# Reading a minibinder's interface with a DsbA-like protein

The target is a DSBA-like thioredoxin domain-containing protein from Pseudomonadota: MAAQKILYLFDPLCGWCYSVSDGISKLAQTADVKFVPTGLFCRDKIMSPDWAEHAWENDRRIAKLTGLPFSENYRQNILQQPTNFNSFALVQALTAVQTTEPAREPEALRAFQKARYEEGLDTAKLDVLADVLRQIGCQQAVGILKDRATEQLAKQRIADGANLAQQFGVSGVPFVVEETGQGWRQIRTESLW

The starting design is a 63-residue minibinder: KVDYSNESEVMKAYKERIKEVAKELGISEDEVFVKLVNKNTDPPEAVLQKYKTVEELKAFIQQ

The two are predicted to dock like this:
């Protein structure tokens, strides 16, 4: 049987994308899930008290809904520091995984989210992401992580993802659609919790 | 009037809009957030621009 085709529009720094991470991983076991980074947070934004409060309020809601962890290290090291809220490095790292071991991209995303939310590591930094890739055994991705070609592919993925989001009329993530005989049907976020 | 380039003003207006919708629907603010996220995960400034009034956001939530 042909695998079900699914488009997963996401940003790797989005807390609500973290909220569906287990559901997406489960879908990826039996469906052809295409990871589509849209670039929602791919600009430099220094963490501010207002943004940190907004993020923490959403994080508490996510924890209540899903049981997913948001550690004190994450709060102290990421939200309460002037860290850079820019997801481009994450997209570049995920692109390195997609290029070298595409079946492992969901695993890599989940490992990066664990590093951020459980361990309190700054996943906007390529060196941090390289360490995570080494820990999960993605050595081929580490080897191309900092290549200009990998960076250019990441930029292209974001441009394509932003265009696709526009075609669907959405600007937020997660946004998940499955292919049907009559077009694309949204998989609602609550079904992935 | 909300200055959509002012992060503090956006967050304040967004929280107030959610509170107003929750009051009119007779449900909790968390319930409004869950209904909204289930259908539309746009950032706060985009939500405020798409649904410029309490009535518009309320109508969207109830679809």
């Amino acid at each position: 049987m042909a695998a079900q085709k699914i488009l997963y529009l996401f940003d790797p720094l989005c807390g609500w994308c973290y909220s569906v991470s287990d559901g997406i991983s489960k879908l990826a076991q039996t469906a052809d899930v295409k990871f589509v980074p849209t670039g929602l947070f791919c600009r430099d934004k220094i963490m501010s008290p207002d943004w940190a409060e907004h993020a923490w309020e959403n994080d508490r809601r996510i924890a209540k809904l899903t049981g997913l962890p948001f550690s004190e290290n994450y709060r102290q090291n990421i939200l309460q520091q002037p860290t850079n809220f820019n997801s481009f490095a994450l997209v570049q790292a995920l692109t390195a995984v997609q290029t070298t071991e595409p079946a492992r991209e969901p695993e890599a995303l989940r490992a990066f989210q664990k590093a951020r939310y459980e361990e309190g590591l700054d996943t906007a930094k390529l060196d941090v992401l390289a360490d995570v890739l080494r820990q999960i055994g993605c050595q081929q991705a580490v080897g191309i992580l900092k290549d200009r070609a990998t960076e250019q592919l990441a930029k292209q993925r974001i441009a394509d993802g932003a265009n696709l989001a526009q075609q669907f009329g959405v600007s937020g993530v997660p946004f998940v659609v499955e292919e049907t005989g009559q077009g694309w049907r949204q998989i609602r976020t609550e079904s992935l919790w | 009037k909300v200055d959509y380039s002012n992060e503090s003003e956006v967050m304040k207006a967004y929280k107030e809009r959610i509170k107003e919708v929750a009051k009119e629907l007779g449900i909790s603010e968390d319930e409004v957030f869950v209904k909204l996220v289930n259908k539309n995960t746009d950032p706060p400034e985009a939500v405020l621009q798409k649904y410029k009034t309490v009535e518009e956001l309320k109508a969207f939530i109830q679809q």

The binder's first helix lies against target Trp51 and His54. Its second runs past target Arg61, Trp16 and Trp193, and the loop that follows meets the target backbone from Ser171 to Pro174. All structures and binding changes here come from computational prediction, not measurement.

## 1. What does E7H+S8K do to the first helix?

Binder Glu7 forms a salt bridge with target Lys45 and a hydrogen bond to Ser48, while binder Ser8 grazes target Asp50. Predicted affinity is far lower than for the start, and the mutant cannot be placed reliably. Trading an attraction to Lys45 for extra positive charge may be responsible, though the mutations are not tested apart.

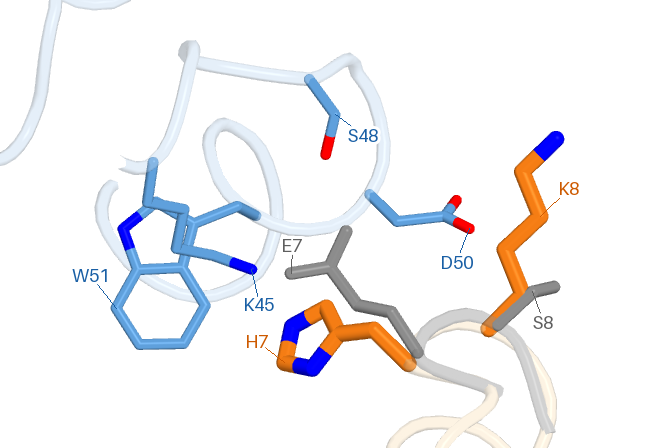
E7H+S8K is overlaid on the earlier pose, with old side chains gray, new ones orange, and target Lys45, Ser48, Asp50 and Trp51 blue. Dashes in these pictures mark polar contacts in a single prediction; the text goes by what most predictions agree on, which may be fewer bonds.

## 2. How does the loop respond to D42N?

Binder Asp42 hydrogen-bonds to target Ser171 and the Gly172 backbone. Removing its charge is predicted to improve binding, making this the running best. Asn42 rests against target Gly172 and bonds to the Val173 backbone. Nearby, binder Asn40 gains contacts with target Gly172 and Phe175, while binder Thr41 loses some of its own. An amide can both donate and accept hydrogen bonds, which may suit this exposed backbone.

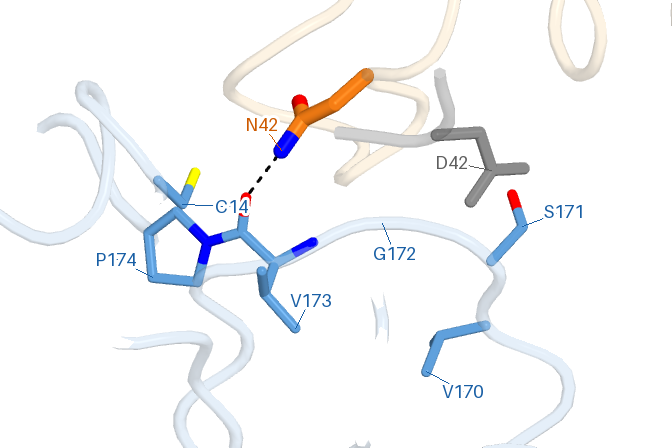
D42N is shown beside target Ser171, Gly172 and Val173.

## 3. Does L48F in the third helix matter?

Binder Leu48 has no lasting contact with the target. With phenylalanine there, predicted affinity is lower, so leucine stays. Phe48 makes no steady contact either, and the small shifts elsewhere do not clearly explain the result.

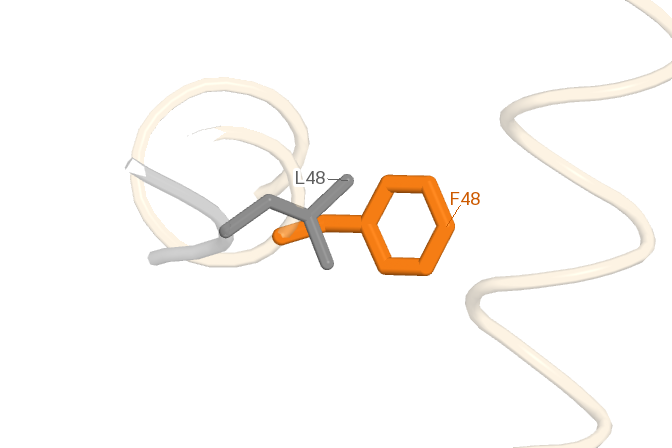
L48F is shown with no target residue near enough to draw.

## 4. What comes of a longer side chain in V37L?

Binder Val37 nestles against target Trp16 and Thr189. Predicted affinity is essentially unchanged, and the running best keeps valine. Leu37 still meets Trp16 but leaves Thr189, which gains a hydrogen bond from binder Asn38. Either aliphatic side chain seems able to cover the tryptophan.

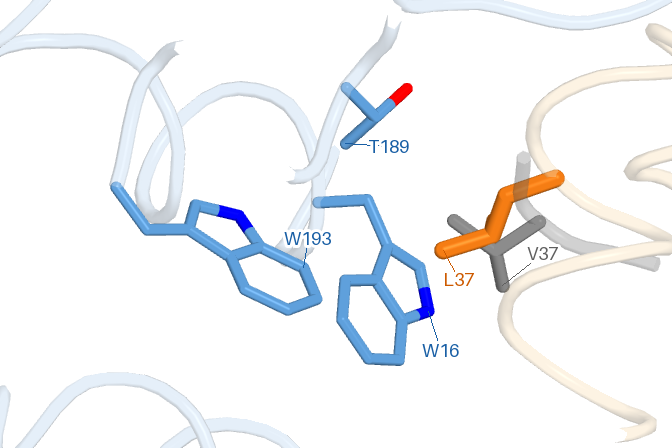
V37L appears with target Trp16, Thr189 and Trp193.

## 5. How does D30Q+T41K fare?

Binder Asp30 forms a salt bridge with target Arg61, and binder Thr41 now only brushes target Ser171. The pair is predicted to impair binding severely, and no dependable complex emerges. The lost charge pairing could be the cause, as could a long lysine crowding the loop.

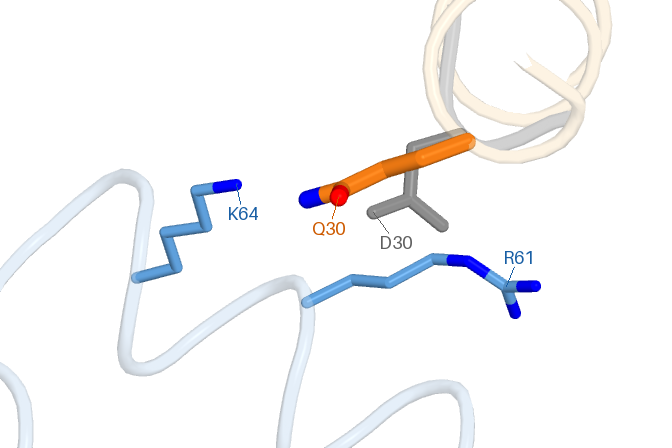
D30Q is overlaid on the earlier pose near target Arg61 and Lys64.

## 6. What if Y14D+F33D swaps rings for acids?

Binder Tyr14 skims target His54, while binder Phe33 lies against target Arg61. Predicted affinity is much lower, and the binder's placement becomes uncertain. An acid near arginine might look attractive, but short aspartates probably cannot replace the packing these rings supply, whether against the target or within the binder.

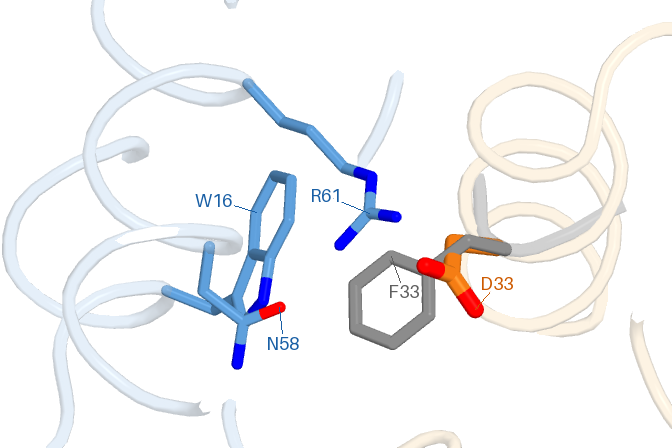
F33D is overlaid on the earlier pose beside target Trp16, Asn58 and Arg61.

## 7. Where does S8G+F33Y lead?

Binder Ser8 makes only glancing contact with target Asp50, and binder Phe33 leans on target Arg61. This mutant has higher predicted affinity, and both mutations carry forward. The Gly8 backbone hydrogen-bonds to Asp50, while Tyr33 preserves the ring contact with Arg61. Glycine may let the helix approach more closely, but either mutation could account for the gain.

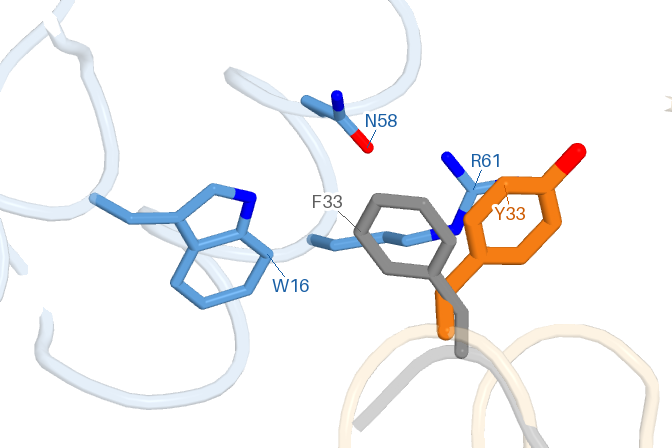
F33Y is shown with target Trp16, Asn58 and Arg61.

## 8. What is the effect of D30Q+N42Y?

Binder Asp30 now pairs with both Arg61 and Lys64 of the target, and binder Asn42 bonds to the backbone of target Val173. Predicted affinity falls far below the running best, with no trustworthy arrangement to inspect. Glutamine cannot form those salt bridges, and tyrosine may be too bulky for the loop.

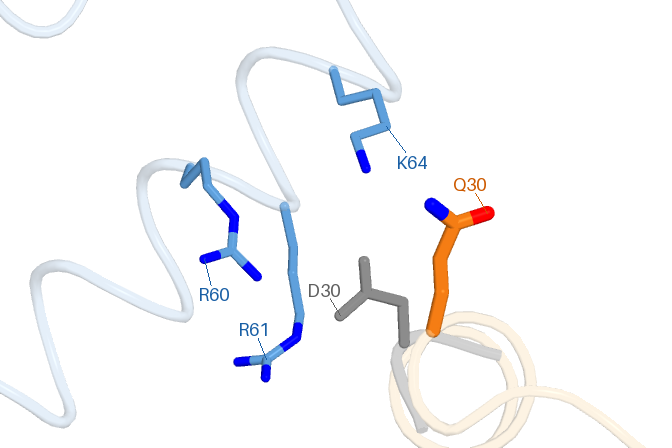
D30Q is overlaid on the earlier pose near target Arg60, Arg61 and Lys64.

## 9. How does the site take the larger residues of M11F+N40R?

Binder Met11 sits against target Trp51 and His54. Binder Asn40 touches target Phe175 and hydrogen-bonds to Gly172, Pro174 and Gln186. Together the mutations are predicted to improve binding greatly, giving a new running best.

Phe11 covers target Asp50 as well as Trp51 and His54. Arg40 gives up the bonds to Pro174 and Gln186 but lies along target Val170 and Phe175, its backbone bonding to Ser171 and Gly172. Both side chains plausibly bury more surface, although their shares of the gain are unknown.

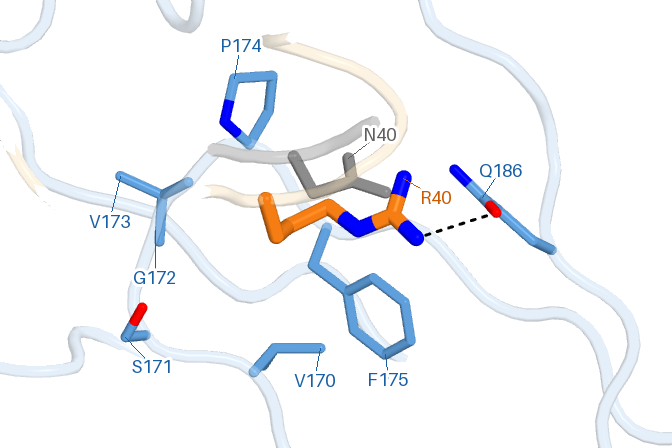
N40R appears with target Val170 through Phe175 and Gln186.

## 10. What happens with the valines of F11V+R40V?

Binder Phe11 covers the patch around target Trp51, and binder Arg40 spans target Val170 and Phe175. The valine mutant has far lower predicted affinity and no well-defined binding position. Hydrophobicity alone seems insufficient, perhaps because valine lacks the reach.

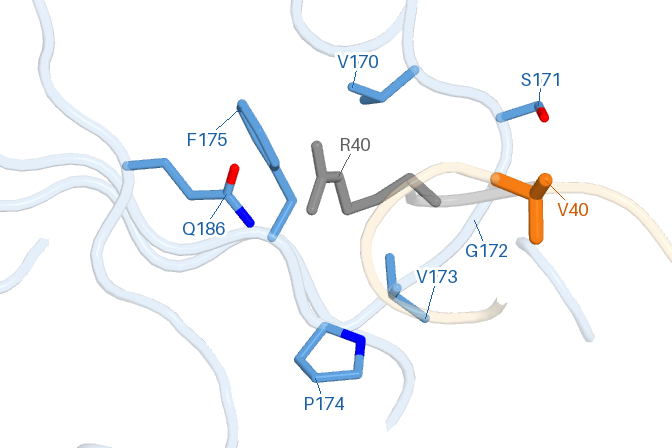
R40V is overlaid on the earlier pose beside target Val170, Gly172 and Phe175.

## 11. What does moving a negative charge with D30N+N38E do?

Binder Asp30 pairs with target Arg61 and Lys64. Binder Asn38 rests on target Arg188 and hydrogen-bonds to Gln186, Thr189 and Glu190. The exchange is predicted to impair binding sharply, leaving the complex too uncertain to read. It likely removes an attraction at position 30 while adding repulsion beside target Glu190.

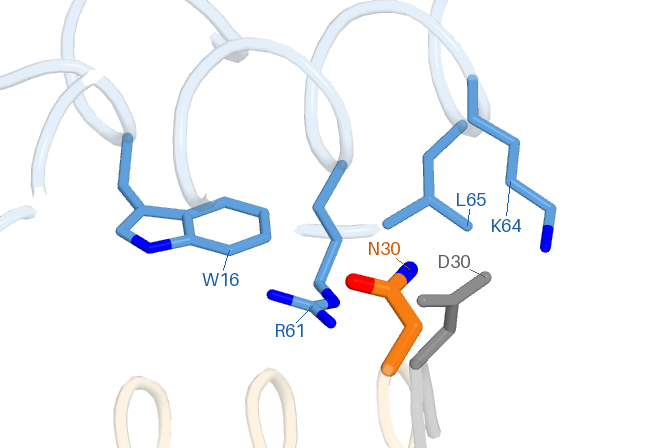
D30N is overlaid on the earlier pose with target Trp16, Arg61, Lys64 and Leu65.

## 12. What about a positive charge, N38K?

Binder Asn38 hydrogen-bonds to target Thr189 and Glu190, an acid that lysine could in principle pair with. Predicted affinity is much lower. Lys38 touches target Glu190 and Trp193 but forms no salt bridge, and the asparagine's hydrogen bonds vanish. This lone mutation suggests that the fit of a short amide matters more here than complementary charge.

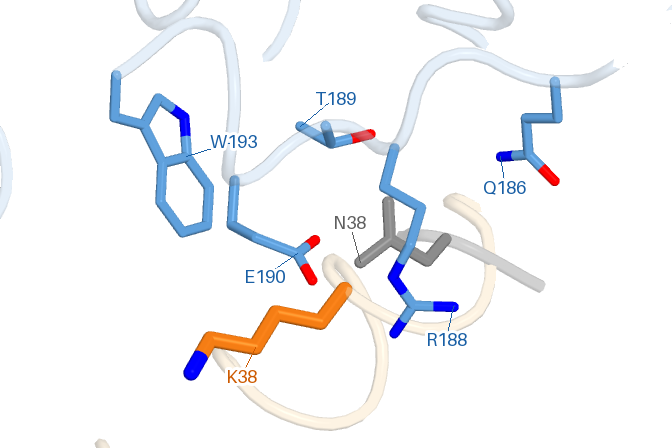
N38K is shown among target Gln186, Arg188, Thr189, Glu190 and Trp193.

## 13. How does F11T+R40L compare?

Binder Phe11 contacts target Asp50, Trp51 and His54, while binder Arg40 follows the target from Val170 to Phe175. These replacements are predicted to impair binding heavily. Thr11 retains only His54, and Leu40 scarcely reaches target Ser171. As with the valines, smaller side chains appear to leave useful surface uncovered.

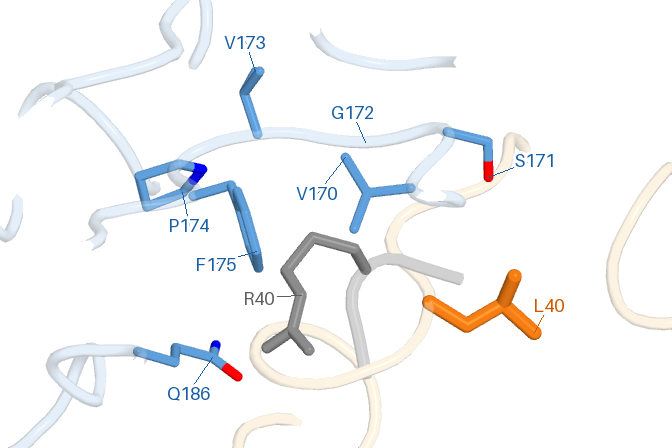
R40L appears beside target Val170, Ser171 and Phe175.

## 14. What does D30S+V34Y do to the second helix?

Binder Asp30 holds its salt bridges to target Arg61 and Lys64, and binder Val34 tucks against target Trp16 and Trp193. Predicted affinity drops steeply, and the mutant finds no convincing position. Serine gives up the charge, while tyrosine may overfill the space by the tryptophans.

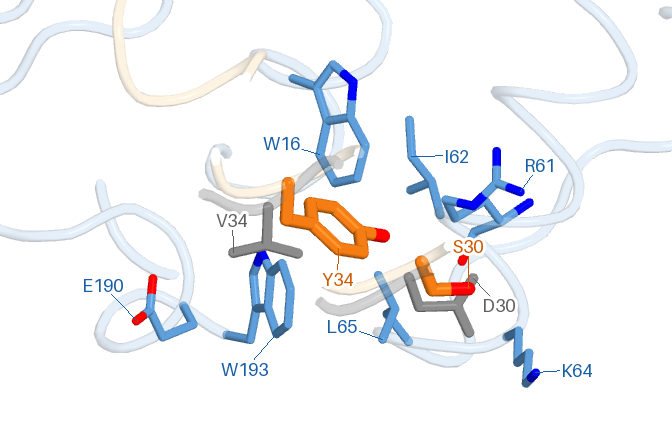
D30S+V34Y is overlaid on the earlier pose near target Trp16, Arg61, Lys64 and Trp193.

## 15. What follows from N38F+R40N?

Binder Asn38 hydrogen-bonds around target Thr189, and binder Arg40 combines side-chain packing with backbone bonds to target Ser171 and Gly172. Predicted affinity is far lower, so the running best stands. Phe38 merely touches Thr189. Asn40 contacts target Val170, Gly172 and Phe175 without the backbone bonds. Since Asn40 bonds to Gly172 in earlier designs, this loss may partly reflect the change at position 38.

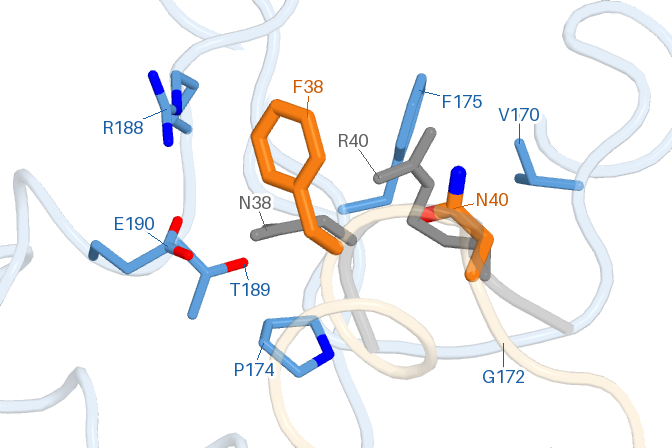
N38F+R40N is shown with target Val170, Gly172, Phe175, Thr189 and Glu190.

## What this target wants

The best design carries S8G+M11F+F33Y+N40R+D42N, and its predicted affinity is far higher than the start's: KVDYSNEGEVFKAYKERIKEVAKELGISEDEVYVKLVNKRTNPPEAVLQKYKTVEELKAFIQQ

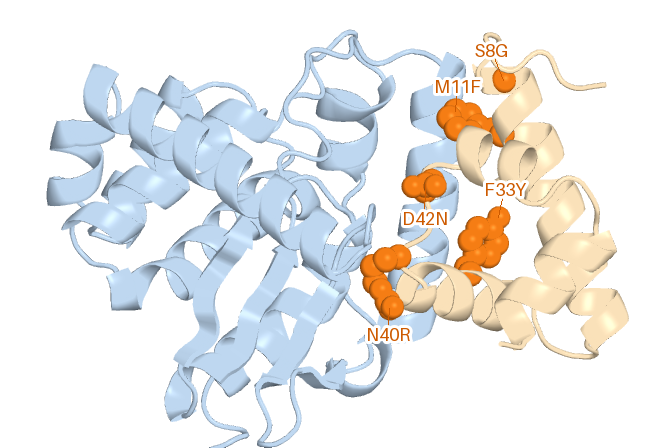
The final complex shows the target in pale blue and the binder in pale orange, with side chains that differ from the start as orange spheres.

On the binder's first helix, the predictions favor an acid at position 7 for target Lys45, glycine at 8 beside Asp50, and an aromatic ring at 11 against Trp51 and His54. On the second, they favor an acid at 30 for target Arg61 and Lys64, a ring at 33 on Arg61, and modest aliphatic residues at 34 and 37 against Trp16. Binder Asn38, bonded to target Thr189 and Glu190, has the most direct support, whereas most other preferences rest on paired mutations.

In the binder's loop, the predictions favor a long side chain, arginine, at 40 across target Val170 and Phe175. They also prefer asparagine to aspartate at 42, although it keeps no steady contact in the final complex. They disfavor designs that neutralize binder Glu7 or Asp30, shrink positions 11 and 40 together, replace Asn38, or put phenylalanine at 48, even though that position lies off the interface.